The binder, an antibody Fv, covered a largely helical surface and an adjoining loop of a DUF732 domain-containing protein from Mycobacterium. All structures and binding effects described here were computed, and none was measured.

Target sequence: MSTAGVLSAPLAEADQADDAFIATLEQHGLIVTDTSAFIAMGRAACGRLDKGQTPVAAALSVARDSDLSPHEAGYFIASSINSYCPQHKNLLPRH

Starting design: VH: QVQLQQWGAGLLKPSETLSLTCGVYGESVSSSFWSWVRQPPGKRLEWIGEIHPIVGTLYHPSLKSRVTISLDMSKNQFSLNLTSVTAADTAVYFCARIDVPKRDALDPWGQGTLVTVSS VL: DIQMTQSPSFVSASVGDRVTITCRASQGVKTFVAWYQQKPGKAPKLVIYAASSLQSGVPSRFSGSGSGTEFTLTISSLQPEDFATYYCQHSYVGYSFGQGTKLEIK

Predicted complex (target, then binder):
């Protein structure tokens, strides 16, 4: 019973982060046609930032490789940071 | 229905700072990307830059060193500052919302403000 | 930097005429193109977005087409209120506007 609970906790946390990520995108007007693809792209965006890519460069890569506009891609990168790699929040503006 | 109204001083001397404000009505300023565009007399529209509260700012490279676009969340407004103006900065200045569902088309626009920089 | 080149720069036409205005992007912009109508002393008004979608409240005589680098705005039967300057614009990498097409009564 406790072993199953431990294994379920990591999956539950991942599902919550993914659900929140998708909810945030839809809340700001992005049409999410393939949730698993968007989640994979959002998690991959953190990898690009880890390697030193700027948020602008990451957004342009997303726009090139998807149907997102550059503006949607910019918001996508900001949402990815907030959901998956908060260590990069210093790259976002303060308001 | 979203409406934009803009205000600011329309007559400047060379070297002064242009300062315009755009009030947003019917939508939170936090909900969209917001832009400034200008049109010199008899010439094409020129995009100046844009701001989003989370994504940040982007400016036209030719203006980047002189331009600042800012948000005021408490007043539901955004603003344009352009430093060290010259006669070349004489134009009608417009604020506009970037309508993301419409593939980033500009809609609506503010009414426009003529800014004249004396020679 | 993606440049937008409009043609023609000037059209003299009569009420009832069909007019086509073209816009060429220096690089591909997918369907991130809008068309605006501007009358003297007024802000631009959105007519077409996403290359071919008609803005709410704009008459159906206006239509847009194209993708990639070539785009057109067509007015199928000109009305007196259609005489204005028209601008294309891309929103793909930054914003760039065409130089405009002034449509005047013949």
């Amino acid at each position: 019973m406790s072993t199953a609970g431990v294994l379920s906790a990591p999956l539950a946390e991942a599902d919550q982060a993914d659900d929140a990520f998708i909810a945030t995108l839809e809340q700001h007007g992005l049409i999410v046609t393939d949730t698993s693809a968007f989640i994979a792209m959002g998690r991959a965006a953190c990898g690009r930032l880890d390697k030193g890519q700027t948020p602008v460069a990451a957004a342009l890569s997303v726009a090139r490789d998807s149907d997102l506009s550059p503006h949607e891609a910019g918001y996508f990168i900001a949402s990815s940071i907030n959901s998956y790699c908060p260590q990069h929040k210093n790259l976002l503006p303060r308001h | 229905q979203v409406q934009l109204q803009q205000w600011g001083a329309g007559l400047l001397k060379p070297s002064e700072t242009l300062s315009l404000t755009c009030g947003v009505y019917g939508e939170s300023v936090s909900s969209s990307f917001w832009s400034w565009v200008r049109q010199p007399p008899g010439k094409r529209l020129e995009w100046i830059g844009e701001i989003h509260p989370i994504v940040g700012t982007l400016y036209h490279p030719s203006l980047k060193s002189r331009v600042t676009i800012s948000l005021d969340m408490s007043k539901n407004q955004f603003s344009l500052n352009l430093t060290s103006v010259t006669a070349a900065d004489t134009a009608v200045y417009f604020c506009a919302r970037i309508d993301v569902p419409k593939r980033d088309a500009l809609d609506p626009w503010g009414q426009g403000t003529l800014v004249t920089v004396s020679s | 930097d993606i440049q937008m080149t409009q043609s023609p720069s000037f059209v003299s036409a009569s009420v009832g005429d069909r007019v086509t205005i073209t816009c060429r992007a220096s690089q591909g912009v997918k369907t991130f193109v809008a068309w605006y109508q501007q009358k003297p002393g007024k802000a631009p008004k959105l007519v077409i977005y996403a290359a071919s979608s008609l803005q709410s409240g704009v008459p159906s005589r206006f239509s847009g087409s194209g993708s990639g680098t070539e785009f057109t705005l067509t007015i199928s039967s000109l009305q007196p209120e259609d005489f204005a300057t028209y601008y294309c614009q891309h929103s793909y990498v930054g914003y760039s506007f065409g130089q405009g097409t002034k449509l005047e009564i013949k």

Numbering is sequential along each chain. Binder residues are marked VH or VL, and unmarked residues belong to the target.

Initially, helical His71 was surrounded by VH Phe33, VH Ile98 and VL Tyr95, and hydrogen-bonded to VH Glu50 and VH Asp104. CDR-H2 covered Gly74 and Tyr75, while VH Arg103 and VL Lys30 engaged the stretch from Ala63 to Asp67.

## Candidate 1

VH V55P was predicted to be deleterious. The valine, in CDR-H2, had packed against helical Gly74 and Tyr75, whereas the mutant could not be placed reliably on the target. Proline restricts the backbone and may have distorted this loop.

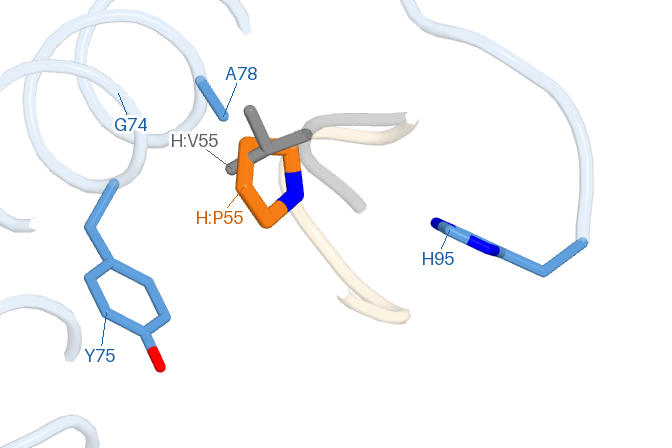
VH V55P near Gly74, Tyr75 and Ala78, with the old side chain gray, the new one orange and target residues blue. Here and below, any dashes link polar atoms that lie close in one sampled model; the description keeps to bonds found in a majority of the models.

## Candidate 2

VH R103Q gave a large predicted loss relative to the starting design. This CDR-H3 arginine had formed a salt bridge with Asp67 and a hydrogen bond to its backbone. With glutamine, the binding mode became uncertain, suggesting that the acidic patch needed arginine's charge or reach.

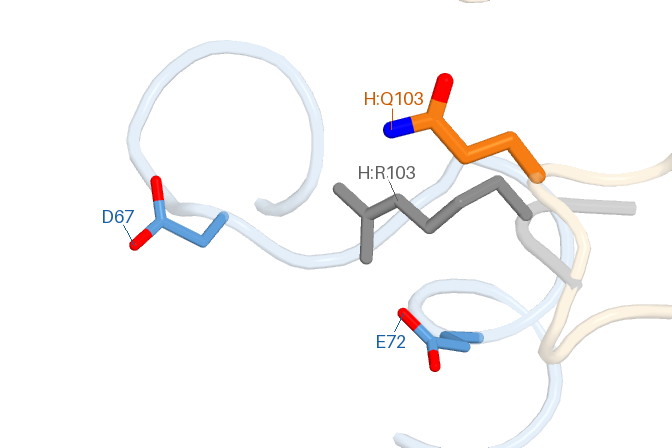
VH R103Q with Asp67 and Glu72.

## Candidate 3

VH P53F, I98P and P101R with VL S91P produced a large predicted gain and became the running best. VH Phe53 packed on Leu92, where proline had only grazed nearby residues. VH Arg101 hydrogen-bonded to the Gln27 backbone and lay against Gly29, replacing a residue without stable contacts. VH Pro98 retained packing on His71, while VL Pro91 lost the serine's marginal contact with it.

The pose shifted, bringing VH Ile54 against Ile81 and drawing CDR-H2 off Tyr75. VH Arg103 now paired with Glu72 instead of Asp67. This candidate alone could not apportion the gain among its mutations.

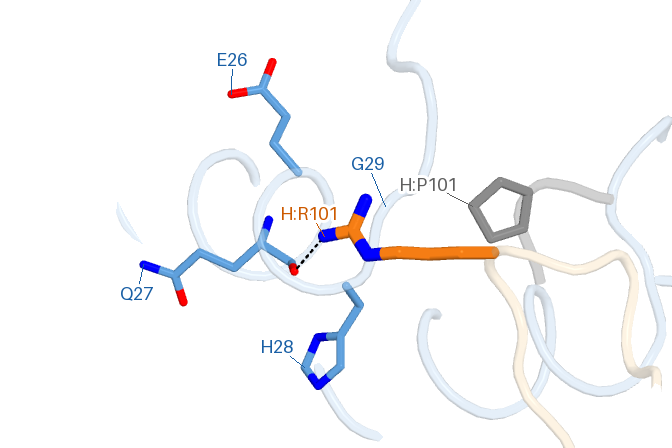
VH P101R with Gln27, His28 and Gly29.

## Candidate 4

Combining VH S31G, R101K and R103H with VL V93Y was far inferior by the score. VH Gly31 lost a backbone hydrogen bond to Tyr75, and neither arginine replacement held a stable contact, removing the links to Gln27, Gly29 and Glu72. VL Tyr93 extended the valine's packing from Leu60 to Val56 and Pro70, but this apparently could not offset the polar losses.

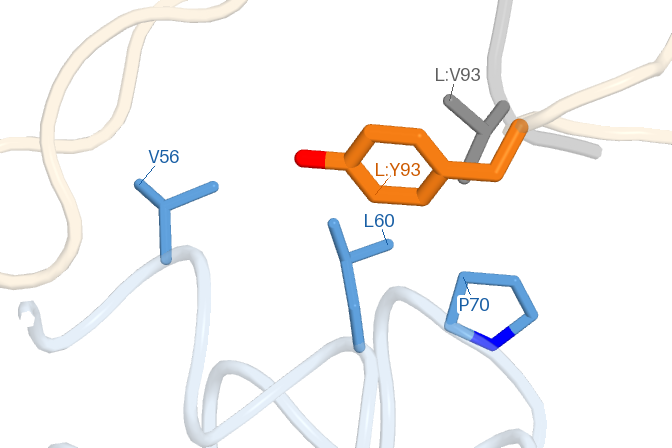
VL V93Y with Val56, Leu60 and Pro70.

## Candidate 5

VH F33H, F53T, V55W and D104Y together were predicted to be severely damaging, and no dependable complex emerged. The original residues had supplied packing on His71, Gly74, Tyr75 and Leu92, plus hydrogen bonds from VH Asp104 to Ser69 and His71. Crowding by tryptophan or tyrosine and removal of the carboxylate were plausible causes, although none was isolated.

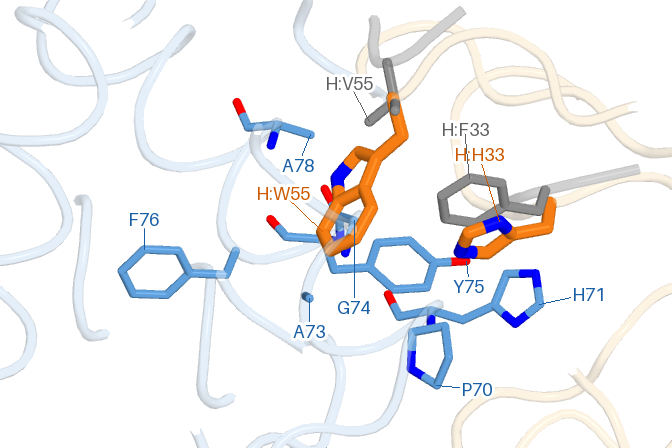
VH V55W and F33H, superposed on the earlier pose, with His71, Gly74, Tyr75 and Ala78.

## Candidate 6

VH S31G alone gave a predicted loss. The serine's backbone had hydrogen-bonded to Tyr75, whereas glycine only brushed His28. Glycine retains the same backbone groups, so the cause may have been a more flexible CDR-H1.

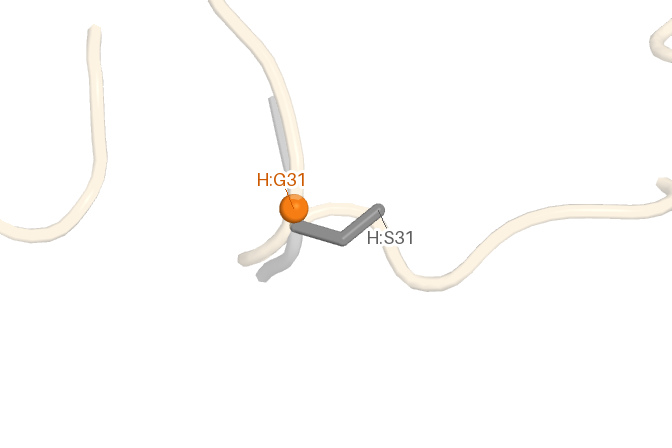
VH S31G, with the earlier binder superposed on the candidate's pose and no target residue close enough to be drawn.

## Candidate 7

VH I54E was predicted to be beneficial and was carried forward. Isoleucine had packed on Ala78 and Ile81, whereas glutamate hydrogen-bonded to His28 in a shifted pose. VH His52 gained packing and a hydrogen bond with Tyr75, and the VH Phe53 backbone bonded to His95, while VH Val55 left Pro55 and Val56. A polar residue may have let CDR-H2 settle more favorably.

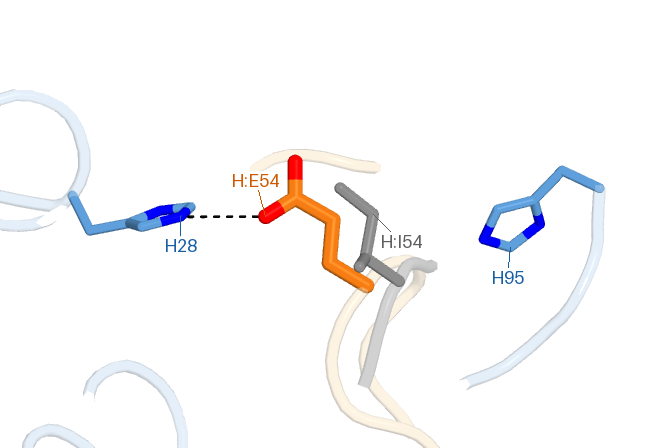
VH I54E with His28 and His95, the earlier binder superposed on the candidate's pose.

## Candidate 8

A large predicted loss followed VH S32N, V55T and R103I with VL F32L. VH Ser32 had been peripheral, but VH Val55 had covered Gly74 and Tyr75, VL Phe32 had rested on Ser69, and VH Arg103 had paired with Asp67 and Glu72. The new complex was too uncertain to interpret. Removing the arginine was a likely contributor, given candidate 2.

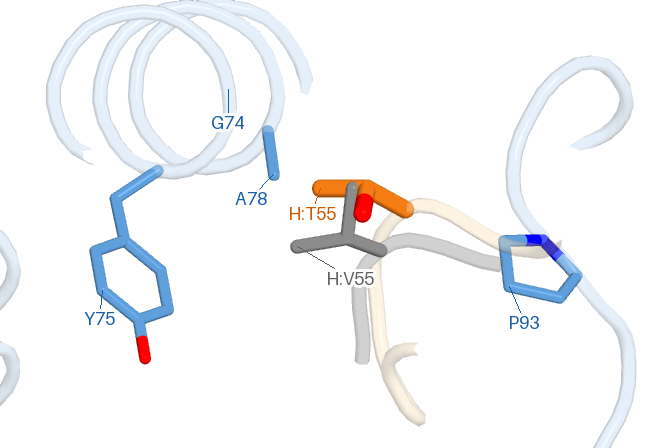
VH V55T with Gly74, Tyr75 and Ala78.

## Candidate 9

VH V100I was predicted to be neutral and was not retained. Isoleucine preserved the valine's packing on His71, Glu72 and Tyr75 and also reached Gly29. The site evidently had room for another methylene but gained little from it.

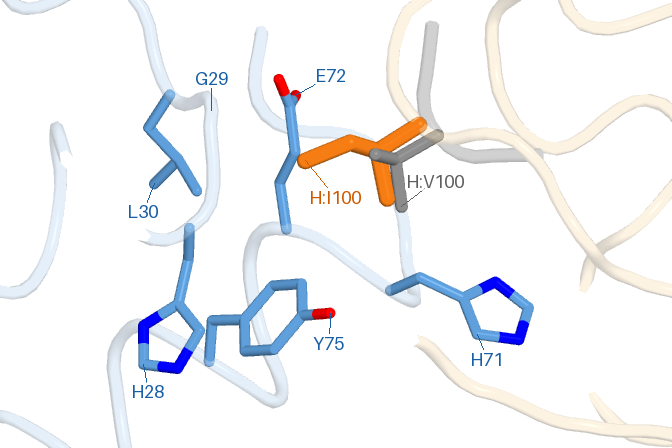
VH V100I with Gly29, His71, Glu72 and Tyr75.

## Candidate 10

The reversion VL P91S was predicted to be strongly deleterious. Both residues only skimmed Pro70, so direct contact did not explain the result. In CDR-H3, however, VH Val100 lost its packing on His71, VH Asp104 its bond to the His71 backbone, and VH Arg103 its salt bridge with Glu72. The proline probably shaped CDR-L3 in a way that supported this neighboring loop.

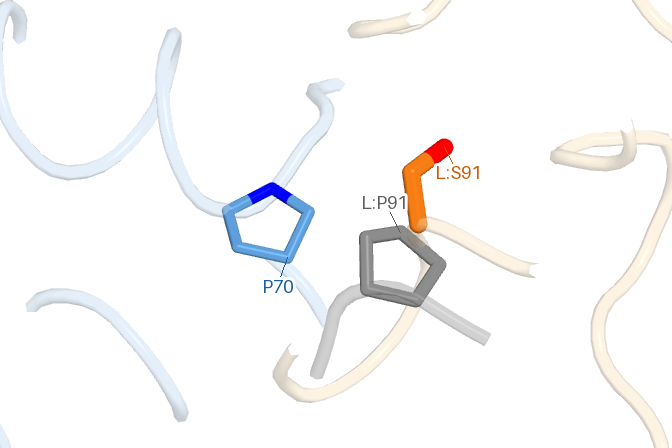
VL P91S with Pro70.

## Candidate 11

VH S32Y, F33L and L58I with VL K30W scored as far inferior to the running best, with no reliable placement on the target. VH Phe33 had packed on His71 and Tyr75, and VH Leu58 on Val56, while VH Ser32 had made little contact. VL Lys30 had hydrogen-bonded to the backbone of Ala63, Arg64 and Ser66, an arrangement tryptophan could hardly reproduce. Individual contributions remained unresolved.

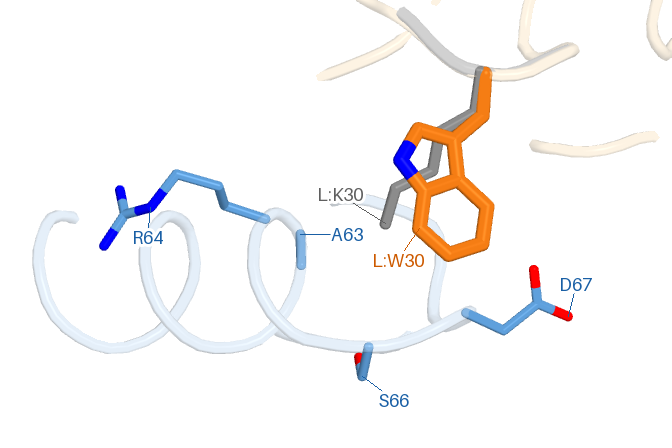
VL K30W, superposed on the earlier pose, with Ala63, Arg64 and Ser66.

## Candidate 12

VL V93D was predicted to be advantageous and became the running best. Like valine, the aspartate in CDR-L3 packed on Leu60, and VL Lys30 gained packing against Arg64. The contacts did not clearly explain the gain. A negative charge might have suited the vicinity of Arg64, but no salt bridge appeared.

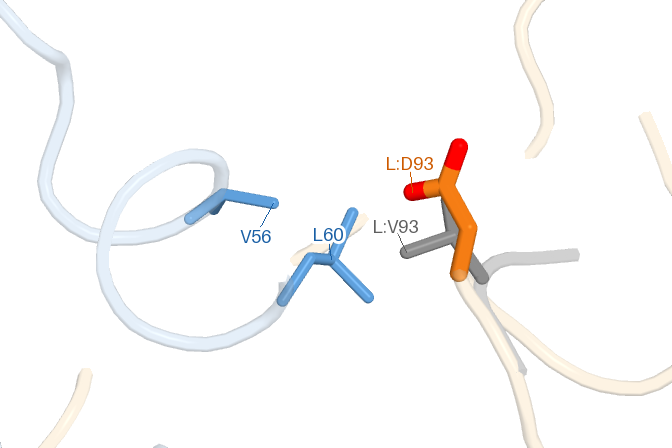
VL V93D with Val56 and Leu60.

## Candidate 13

VH E54N was predicted to be tolerated without benefit, so glutamate stayed. Asparagine gave up the His28 hydrogen bond and made only glancing contact with Ala78, Leu92, Pro93 and His95. The earlier gain at this position therefore probably owed more to replacing isoleucine with a polar residue than to that particular bond.

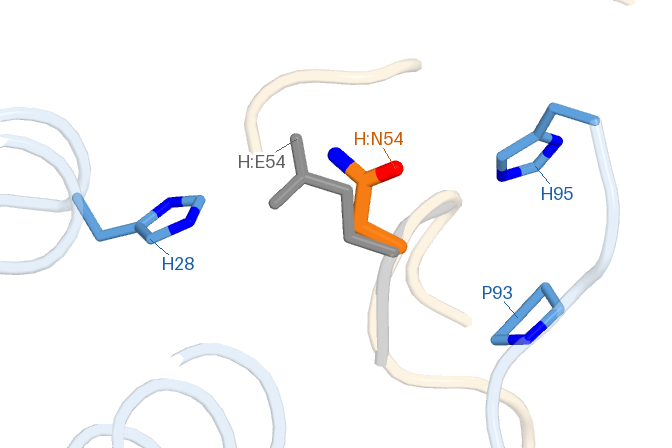
VH E54N with His28, Pro93 and His95.

## Candidate 14

VH F33N, G56P and R103I with VL D93L caused a large predicted loss and left the binding mode unresolved. The mutations removed the aromatic ring against His71 and Tyr75, the arginine engaging Asp67 and Glu72, and the aspartate beside Leu60. Proline also constrained a glycine position at the edge of Pro93. Any of these could have contributed.

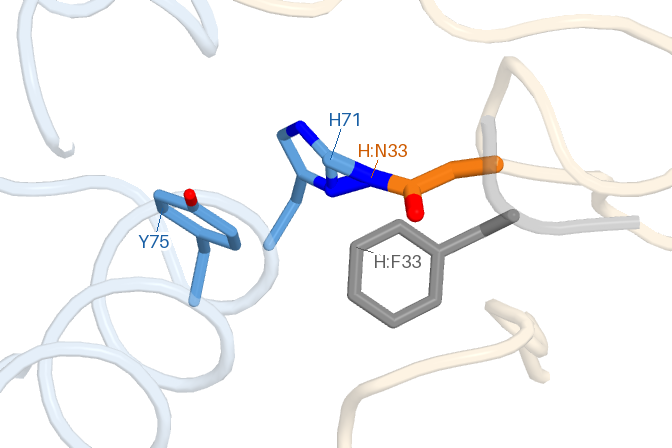
VH F33N with His71 and Tyr75.

## Candidate 15

The reversion VH P98I was equivalent by the score, and proline was kept. Both residues packed on His71. Elsewhere, small changes apparently balanced: VH Glu54 met Tyr75 and VL Phe32 met Pro70, while VH His52 and VH Val100 lost interactions with Tyr75 and VH Leu58 left Val56. Unlike VL Pro91, this proline appeared dispensable.

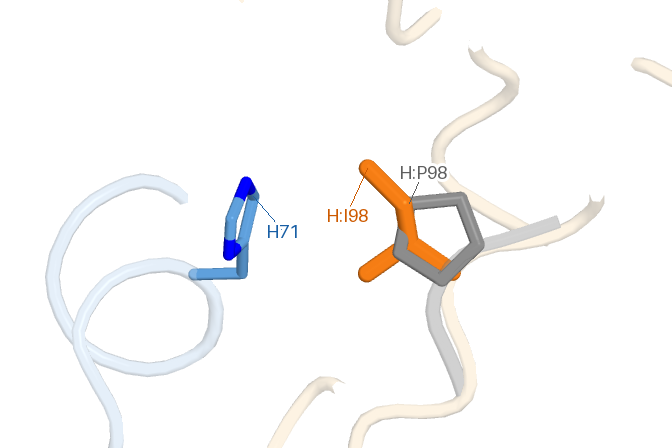
VH P98I with His71.

## Candidate 16

VH S32G was predicted to be neutral and was not adopted. Serine had lain at the fringe of Tyr75, and glycine made no persistent contact. VH Val100 lost packing on His71 and Tyr75 at no evident cost, so individual packing contacts did not always track the outcome.

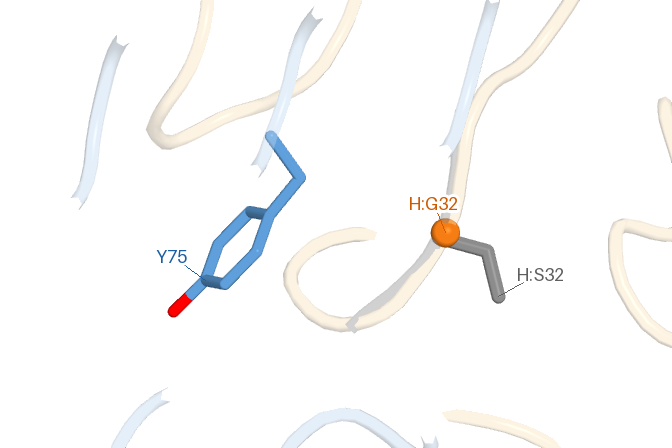
VH S32G with Tyr75.

## Final design and target preferences

Candidate 12 was the best overall, a large predicted gain over the start with a confidently modelled interface. It carried VH P53F, I54E, I98P and P101R, and VL S91P and V93D.

Final design: VH: QVQLQQWGAGLLKPSETLSLTCGVYGESVSSSFWSWVRQPPGKRLEWIGEIHFEVGTLYHPSLKSRVTISLDMSKNQFSLNLTSVTAADTAVYFCARPDVRKRDALDPWGQGTLVTVSS VL: DIQMTQSPSFVSASVGDRVTITCRASQGVKTFVAWYQQKPGKAPKLVIYAASSLQSGVPSRFSGSGSGTEFTLTISSLQPEDFATYYCQHPYDGYSFGQGTKLEIK

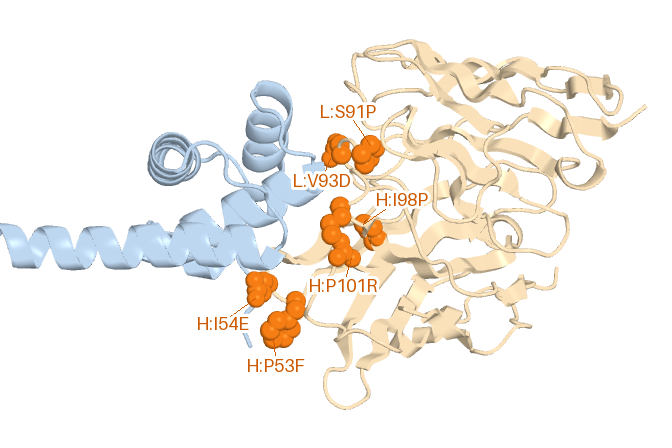
The final complex, with the target pale blue, the binder pale orange and side chains differing from the start as orange spheres.

The predictions favored enclosing His71 with aromatic and aliphatic side chains (VH Phe33, VH Val100, VL Tyr95 and proline or isoleucine at VH 98) and acidic hydrogen-bond partners (VH Glu50 and VH Asp104). VH His52 and VH Val55 covered Tyr75, and VL Phe32 and VL Tyr92 covered Ser69 and Pro70. Arginine at VH 103 served Asp67 and Glu72, while VL Lys30 bonded to the backbone near Arg64. Several of these roles rested on modelled contacts rather than isolated mutations.

Single mutations supported proline at VL 91, a polar residue at VH 54 and aspartate at VL 93. The predictions disfavored proline at VH 55, glycine at VH 31, serine at VL 91 and glutamine at VH 103, as well as every combination that replaced VH Phe33 or VH Arg103.